# Nanobody substitutions against a predicted nucleotidyltransferase from Geotoga petraea

The nanobody covered a strand near the C-terminus of its target, a predicted nucleotidyltransferase from Geotoga petraea, together with part of the N-terminal helix and nearby loops. This surface mixed hydrophobic side chains with charged ones. All structures and binding effects described here were computed, and none was tested experimentally.

Target sequence: MNKNIKNEIEKITNKIKDTENIKKIYLFGSYAYGNPNINSDIDLCIISDGNKRKIEIMNDIREKIGYSIDYPLDIIVYKPEEFIERANSKTSLENKISNNGVVIYEKRAS

Starting nanobody: EVQLLESGGGEVQPGGSLRLSCAASGFTFRQYIMSWYRQAPGKQREWVSTIFGIFFTDYAESVKGRFTISRDNAKNTLYLQMSSLRAEDTAVYYCAKIAYFDYSGGYSADNVDYWGQGTLVTVKP

Backbone model:
Amino acid sequence: MNKNIKNEIEKITNKIKDTENIKKIYLFGSYAYGNPNINSDIDLCIISDGNKRKIEIMNDIREKIGYSIDYPLDIIVYKPEEFIERANSKTSLENKISNNGVVIYEKRAS
Amino acid sequence: EVQLLESGGGEVQPGGSLRLSCAASGFTFRQYIMSWYRQAPGKQREWVSTIFGIFFTDYAESVKGRFTISRDNAKNTLYLQMSSLRAEDTAVYYCAKIAYFDYSGGYSADNVDYWGQGTLVTVKP
Repeated sequence: MNKNIKNEIEKITNKIKDTENIKKIYLFGSYAYGNPNINSDIDLCIISDGNKRKIEIMNDIREKIGYSIDYPLDIIVYKPEEFIERANSKTSLENKISNNGVVIYEKRAS
Repeated sequence: EVQLLESGGGEVQPGGSLRLSCAASGFTFRQYIMSWYRQAPGKQREWVSTIFGIFFTDYAESVKGRFTISRDNAKNTLYLQMSSLRAEDTAVYYCAKIAYFDYSGGYSADNVDYWGQGTLVTVKP
């Protein structure tokens, strides 16, 4: 992972974590457990426990990130209960993320 | 509960080597960003090294080329291999579970979720 991708992941994560009710952010895909190349997406799985609908949460995140993205970015938003349920299927993407994704942000208990 | 238990500290001559270990429990170790920090007497705790997933390691400038961070996810253990040790490396070394990735901020201790108890490394003058 080069300096530019590290900076981009951090910049994006900082913008997302300040969105209301973000509980956890996983990095998944090539940068987490694969062999990334210059065309690889940054793949983020976002767990949000707020009352907003997932489409509204996604819109808030995209607004915070803005248009200045230097790398391909793929974002998926889940409610916590939904993510847990989908992760029960051993062949699902959610199962792979829950076992092999890298936690790059987790809201502290306070 | 999260537990981080460091070991492998001790006394060593300048130019010597030590390997620190940190046994982790209470969380899915392989998924978390892990770091080493150190605190010399009378100084603030400073970042030493970070390991992120399977690809990324990063080091404080003062230890680059001398220290190697690694992890064994099957054993839930974080390592710090230290070589070419100097008197200024004398410190208590802490294992840390990271709350969020802070590459540009210099891996501030404020980003640490849980700390270990520490292990003392003494490099004789």

Numbering runs sequentially along each chain, without an antibody scheme. Every substitution was made in the binder, starting from the best design so far, called the template.

## Step 1: tyrosine 32 to asparagine

Changing tyrosine 32 to asparagine greatly reduced predicted binding. In CDR1, the tyrosine had rested against target Val103 and Glu106 and hydrogen-bonded to the glutamate. Asparagine was probably too short to do both, although the variant could not be placed reliably on the target.

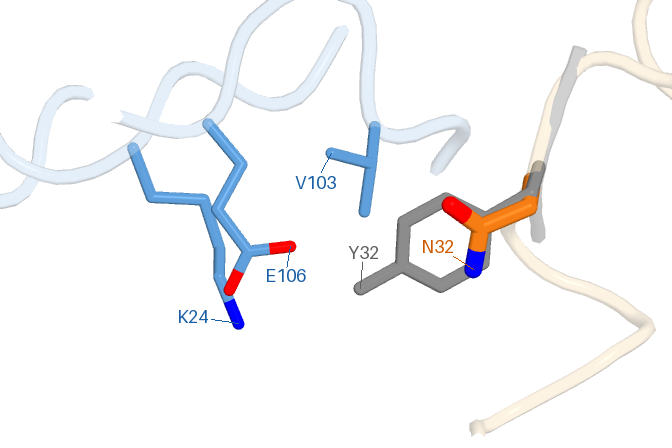
Tyrosine 32 (gray) to asparagine (orange), with target Lys24, Val103 and Glu106 in blue. In every panel, a dashed line is a polar contact in that particular model; the text goes by what most predictions agree on, which may be fewer bonds.

## Step 2: phenylalanine 56 to tyrosine, lysine 97 to asparagine

Predicted binding fell sharply with phenylalanine 56 to tyrosine and lysine 97 to asparagine. The CDR2 ring moved from target Lys6 to Met1 and Asn2, while CDR3 position 97 lost its salt bridge to target Glu106. Binder Phe101 also lost its backbone hydrogen bond to target Ile104. Neither substitution could be blamed alone.

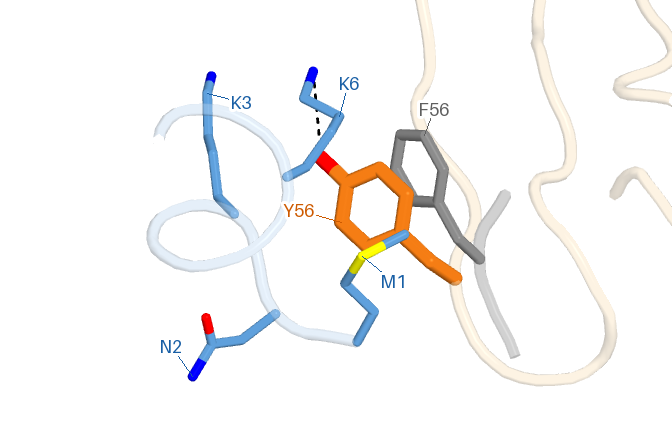
Phenylalanine 56 to tyrosine, with target Met1, Asn2 and Lys6.

## Step 3: isoleucine 33 to phenylalanine, isoleucine 54 to glycine

Together, isoleucine 33 to phenylalanine and isoleucine 54 to glycine reduced predicted binding. Binder Ile33 had sat against target Ile104, whereas the ring only grazed target Val102. Binder Phe52 lost Ile104 too, suggesting a disturbed hydrophobic cluster. Position 54 had no lasting contact in either form.

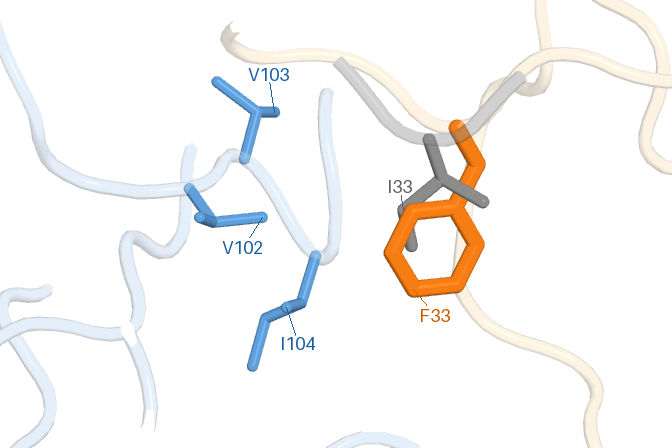
Isoleucine 33 to phenylalanine, with target Val102, Val103 and Ile104.

## Step 4: tyrosine 103 to histidine

Tyrosine 103 to histidine left predicted binding about unchanged. The smaller CDR3 ring kept target Lys6, gave up Lys3 and hydrogen-bonded to Asn7. Binder Lys97 lost its salt bridge here as well, so that loss alone probably did not explain step 2.

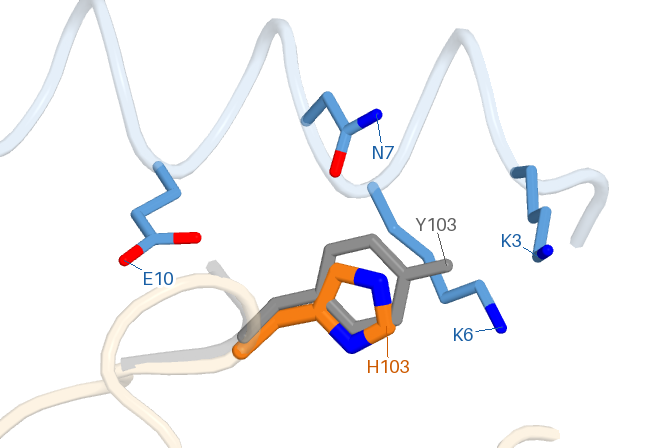
Tyrosine 103 to histidine, with target Lys3, Lys6 and Asn7.

## Step 5: arginine 30 to leucine, tyrosine 32 to glycine

Combining arginine 30 to leucine with tyrosine 32 to glycine strongly reduced predicted binding. No dependable binding arrangement emerged. Leucine could not supply the arginine's hydrogen bond to the backbone of target Asn99, and glycine removed the ring whose loss had been costly in step 1.

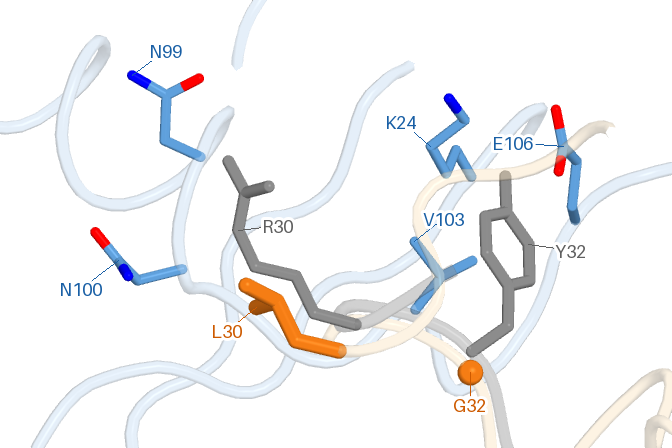
Arginine 30 to leucine and tyrosine 32 to glycine, with target Asn99, Val103 and Glu106.

## Step 6: isoleucine 54 to alanine

Isoleucine 54 to alanine improved predicted binding, and this variant replaced the starting design as template. Neither side chain touched the target consistently, so the effect was presumably indirect. Binder Asp58 gained a salt bridge to target Lys6 and binder Arg30 settled against target Asn99, although binder Gln31 lost some hydrogen bonding.

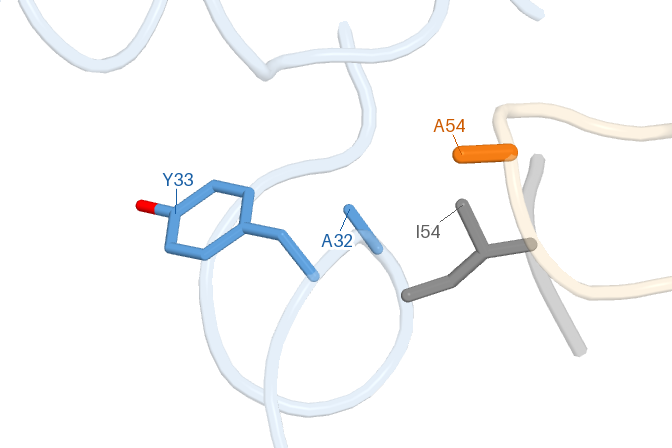
Isoleucine 54 to alanine, with target Ala32 and Tyr33.

## Step 7: tyrosine 100 to glutamine

Predicted binding improved with tyrosine 100 to glutamine, which was carried forward. This CDR3 position still lay against target Tyr105, but now also leaned on Lys17 and hydrogen-bonded to Asn14 and Lys17. The flexible amide may have helped by engaging the target's helix and strand at once.

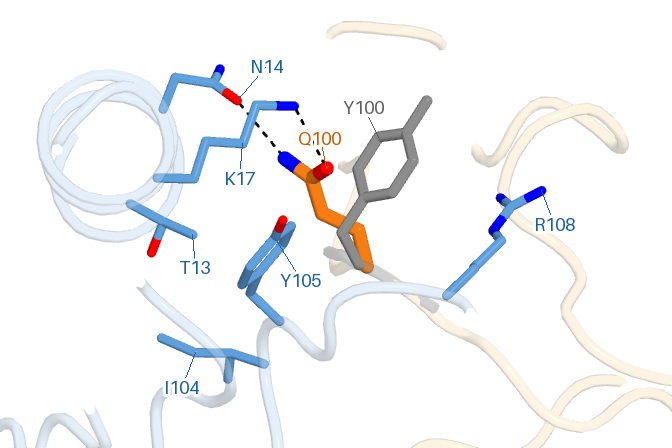
Tyrosine 100 to glutamine, with target Asn14, Lys17 and Tyr105.

## Step 8: glutamine 31 to threonine, alanine 99 to tyrosine

Glutamine 31 to threonine plus alanine 99 to tyrosine improved predicted binding, and both entered the template. Position 31 shifted from target Tyr26 and Ser98 to Asn99 and Gly101, keeping its backbone bond to Val103. Like the alanine, binder Tyr99 paired with the backbone of target Glu106 and touched Arg108. The gain could not be assigned to either substitution.

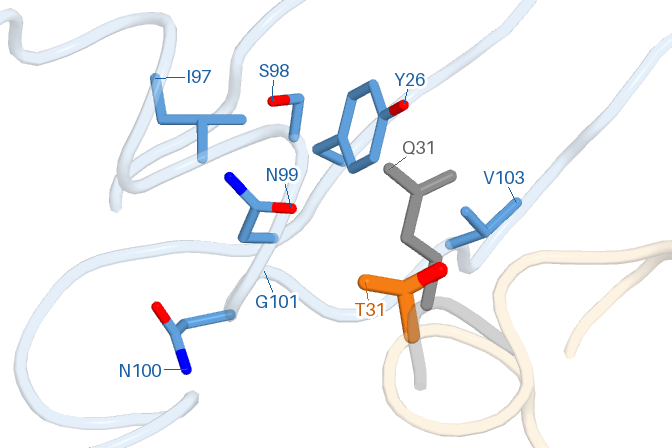
Glutamine 31 to threonine, with target Ser98, Asn99, Gly101 and Val103.

## Step 9: phenylalanine 52 to tryptophan

With phenylalanine 52 to tryptophan, predicted binding was essentially unchanged. The larger CDR2 ring held target Leu27 and Val102 while exchanging Ile104 for Met1 and Lys6, apparently an even trade. The template kept phenylalanine.

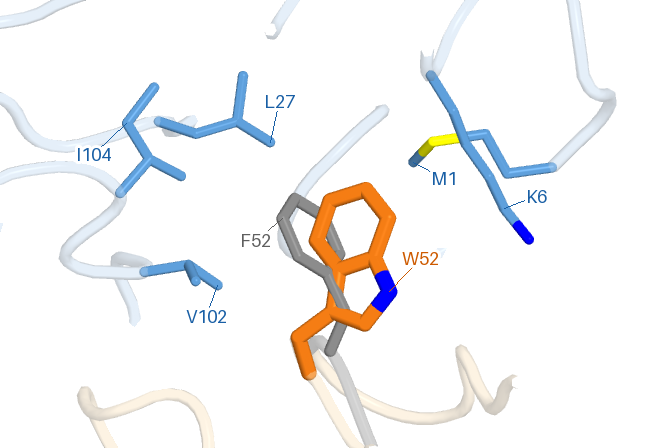
Phenylalanine 52 to tryptophan, with target Met1, Leu27, Val102 and Ile104.

## Step 10: tyrosine 99 to serine

Tyrosine 99 to serine made little difference to predicted binding and was not adopted. Serine preserved the contacts with target Glu106 and Arg108, and the backbones of binder Asp110 and Val112 gained hydrogen bonds to that arginine. A ring therefore seemed unnecessary here.

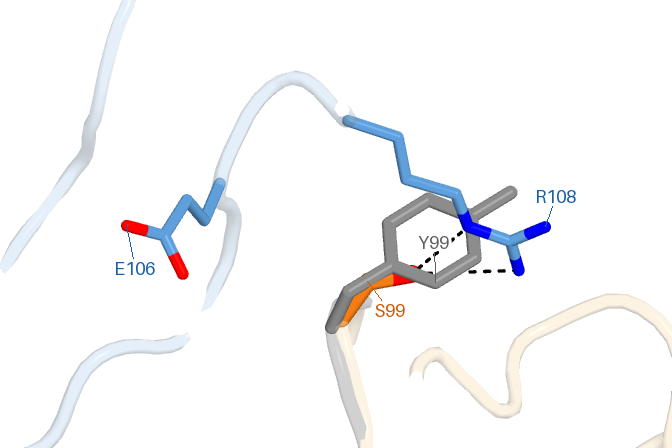
Tyrosine 99 to serine, with target Glu106 and Arg108.

## Step 11: phenylalanine 101 to threonine

Changing phenylalanine 101 to threonine reduced predicted binding. The ring had spanned target Lys6, Ile9, Glu10 and Ile104, but threonine reached only Glu10 and Ile104. Being small and polar, it probably filled the space between helix and strand poorly. The salt bridge from binder Asp58 also disappeared, though binder Phe52 and Tyr107 picked up target Lys6.

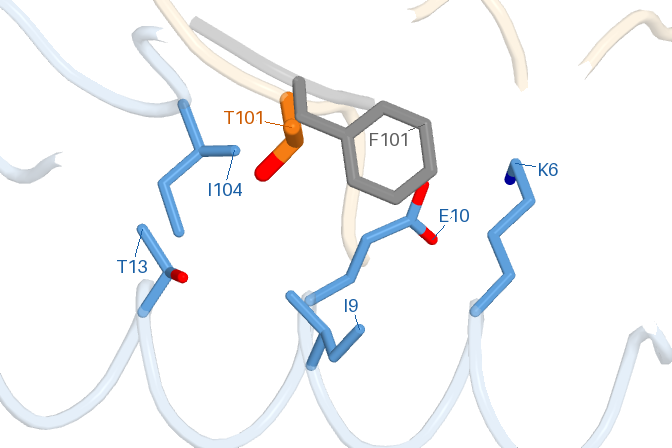
Phenylalanine 101 to threonine, with target Lys6, Ile9, Glu10 and Ile104.

## Step 12: phenylalanine 101 to leucine, glycine 105 to aspartate

Predicted binding stayed roughly level after phenylalanine 101 to leucine and glycine 105 to aspartate, so neither was kept. Leucine retained only its contact with target Glu10 and the backbone bond to Ile104, while binder Asp105 found no stable partner. Leucine's hydrophobicity may have helped, but the contacts did not explain why this pair fared better than threonine.

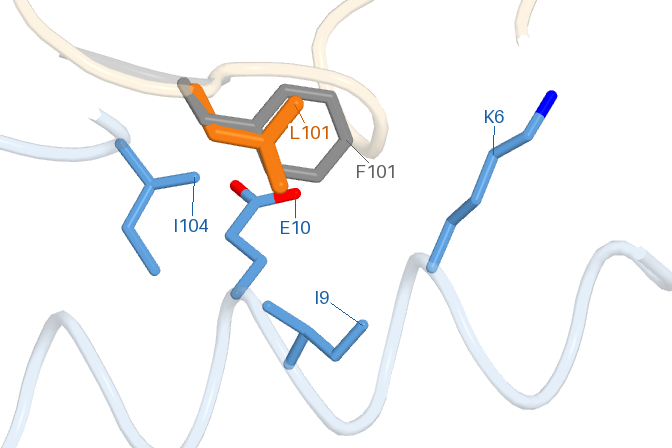
Phenylalanine 101 to leucine, with target Ile9, Glu10 and Ile104.

## Step 13: glutamine 100 to phenylalanine, phenylalanine 101 to tyrosine

Glutamine 100 to phenylalanine with phenylalanine 101 to tyrosine left predicted binding much as it was, and the template stood. Binder Phe100 covered target Thr13, Asn14, Lys17 and Tyr105, perhaps offsetting the lost hydrogen bond to Lys17. Binder Tyr101 kept the old ring's contacts and added a hydrogen bond to the backbone of target Lys6.

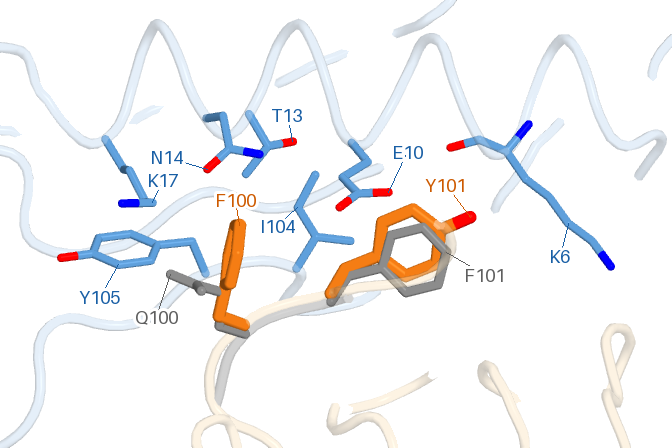
Glutamine 100 to phenylalanine and phenylalanine 101 to tyrosine, with target Lys6, Lys17 and Tyr105.

## Step 14: tyrosine 103 to proline

Tyrosine 103 to proline had no clear effect on predicted binding and was set aside. Lacking an amide hydrogen, proline lost the backbone hydrogen bond to target Glu10, but it nestled against Lys6 and Glu10. Binder Asp113 gained a possibly compensating salt bridge to target Arg108.

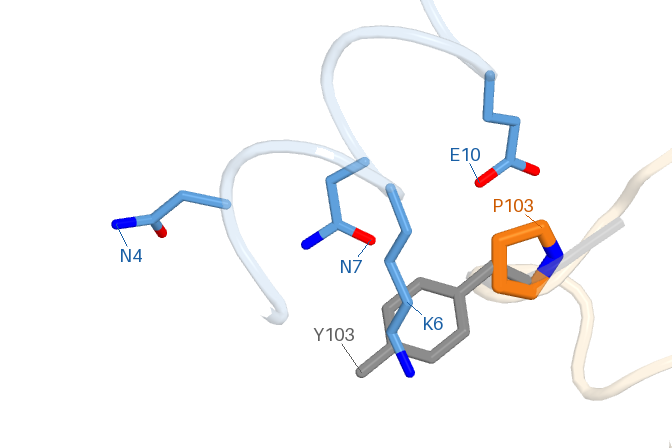
Tyrosine 103 to proline, with target Lys6, Asn7 and Glu10.

## Step 15: glycine 53 to tyrosine, tyrosine 103 to glutamine

Predicted binding was greatly reduced by glycine 53 to tyrosine with tyrosine 103 to glutamine. Binder Tyr53 hydrogen-bonded to target Asn100, but its neighbor Phe52 lost target Val102. Binder Gln103 touched only target Glu10, to which binder Ser104 lost a hydrogen bond. Since position 103 had tolerated other residues, bulk at 53 was a plausible but unproven cause.

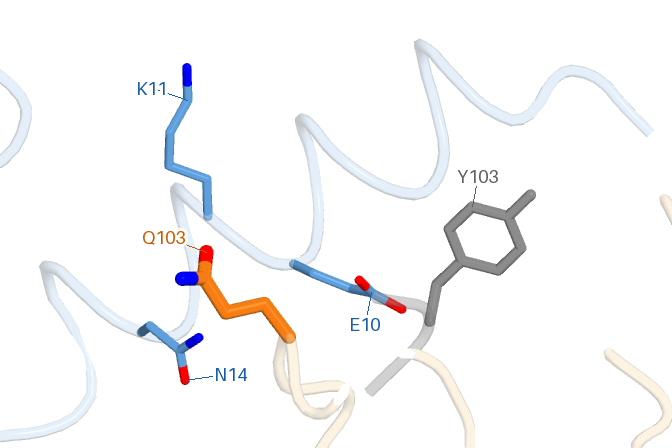
Tyrosine 103 to glutamine, with the old binder overlaid on the new pose beside target Glu10, Lys11 and Asn14.

## Step 16: aspartate 58 to tryptophan, glutamine 100 to tryptophan

Aspartate 58 to tryptophan and glutamine 100 to tryptophan left predicted binding nearly unchanged and were not retained. Both traded polar bonds for packing. Binder Trp58 lay against target Lys6 in place of the salt bridge, and binder Trp100 covered target Thr13, Lys17 and Tyr105.

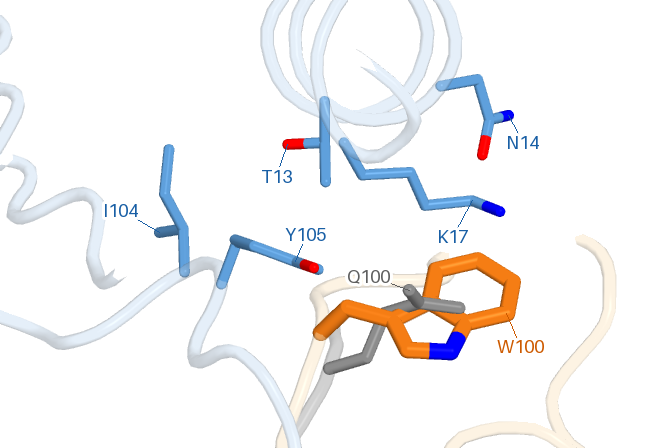
Glutamine 100 to tryptophan, with target Thr13, Lys17 and Tyr105.

## Step 17: threonine 31 to glutamine, tyrosine 103 to phenylalanine

After threonine 31 to glutamine and tyrosine 103 to phenylalanine, predicted binding remained close to the template's. Glutamine returned to target Tyr26 and Ser98, with the backbone bond to Val103 intact. Phenylalanine kept the tyrosine's contacts and added target Lys3, suggesting that the hydroxyl was dispensable.

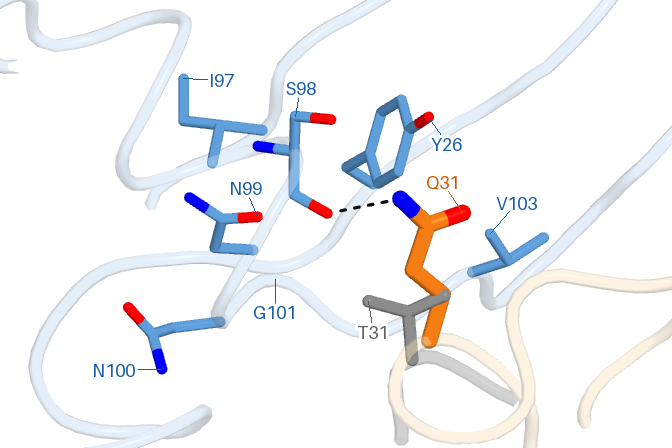
Threonine 31 to glutamine, with target Tyr26, Ser98 and Val103.

## The resulting design

The best design was the template from step 8, carrying glutamine 31 to threonine, isoleucine 54 to alanine, alanine 99 to tyrosine and tyrosine 100 to glutamine. Its predicted binding was greatly improved over the start, and its interface was modeled with confidence.

Final nanobody: EVQLLESGGGEVQPGGSLRLSCAASGFTFRTYIMSWYRQAPGKQREWVSTIFGAFFTDYAESVKGRFTISRDNAKNTLYLQMSSLRAEDTAVYYCAKIYQFDYSGGYSADNVDYWGQGTLVTVKP

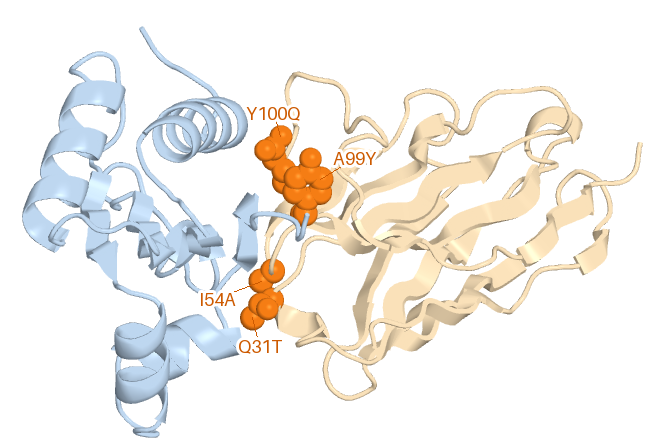
The final complex, with the target pale blue, the binder pale orange and side chains differing from the start as orange spheres.

## What this target wanted from a binder

The predictions favored backbone pairing of binder positions 31, 99 and 101 with target Val103, Glu106 and Ile104, respectively. Around that pairing, they favored tyrosine at binder position 32, isoleucine at 33, an aromatic ring at 52 and a sizeable hydrophobic side chain at 101. Alanine did better than isoleucine at 54. Position 100 suited residues reaching both target Lys17 and Tyr105, whether glutamine or, in paired substitutions, phenylalanine or tryptophan. Binder positions 31, 99 and 103 allowed some variety.

The predictions argued against removing the ring at binder position 32 or placing a small polar residue at 101. On the weaker evidence of paired substitutions, they also discouraged added bulk at 33 or 53, and tyrosine at 56 combined with asparagine at 97.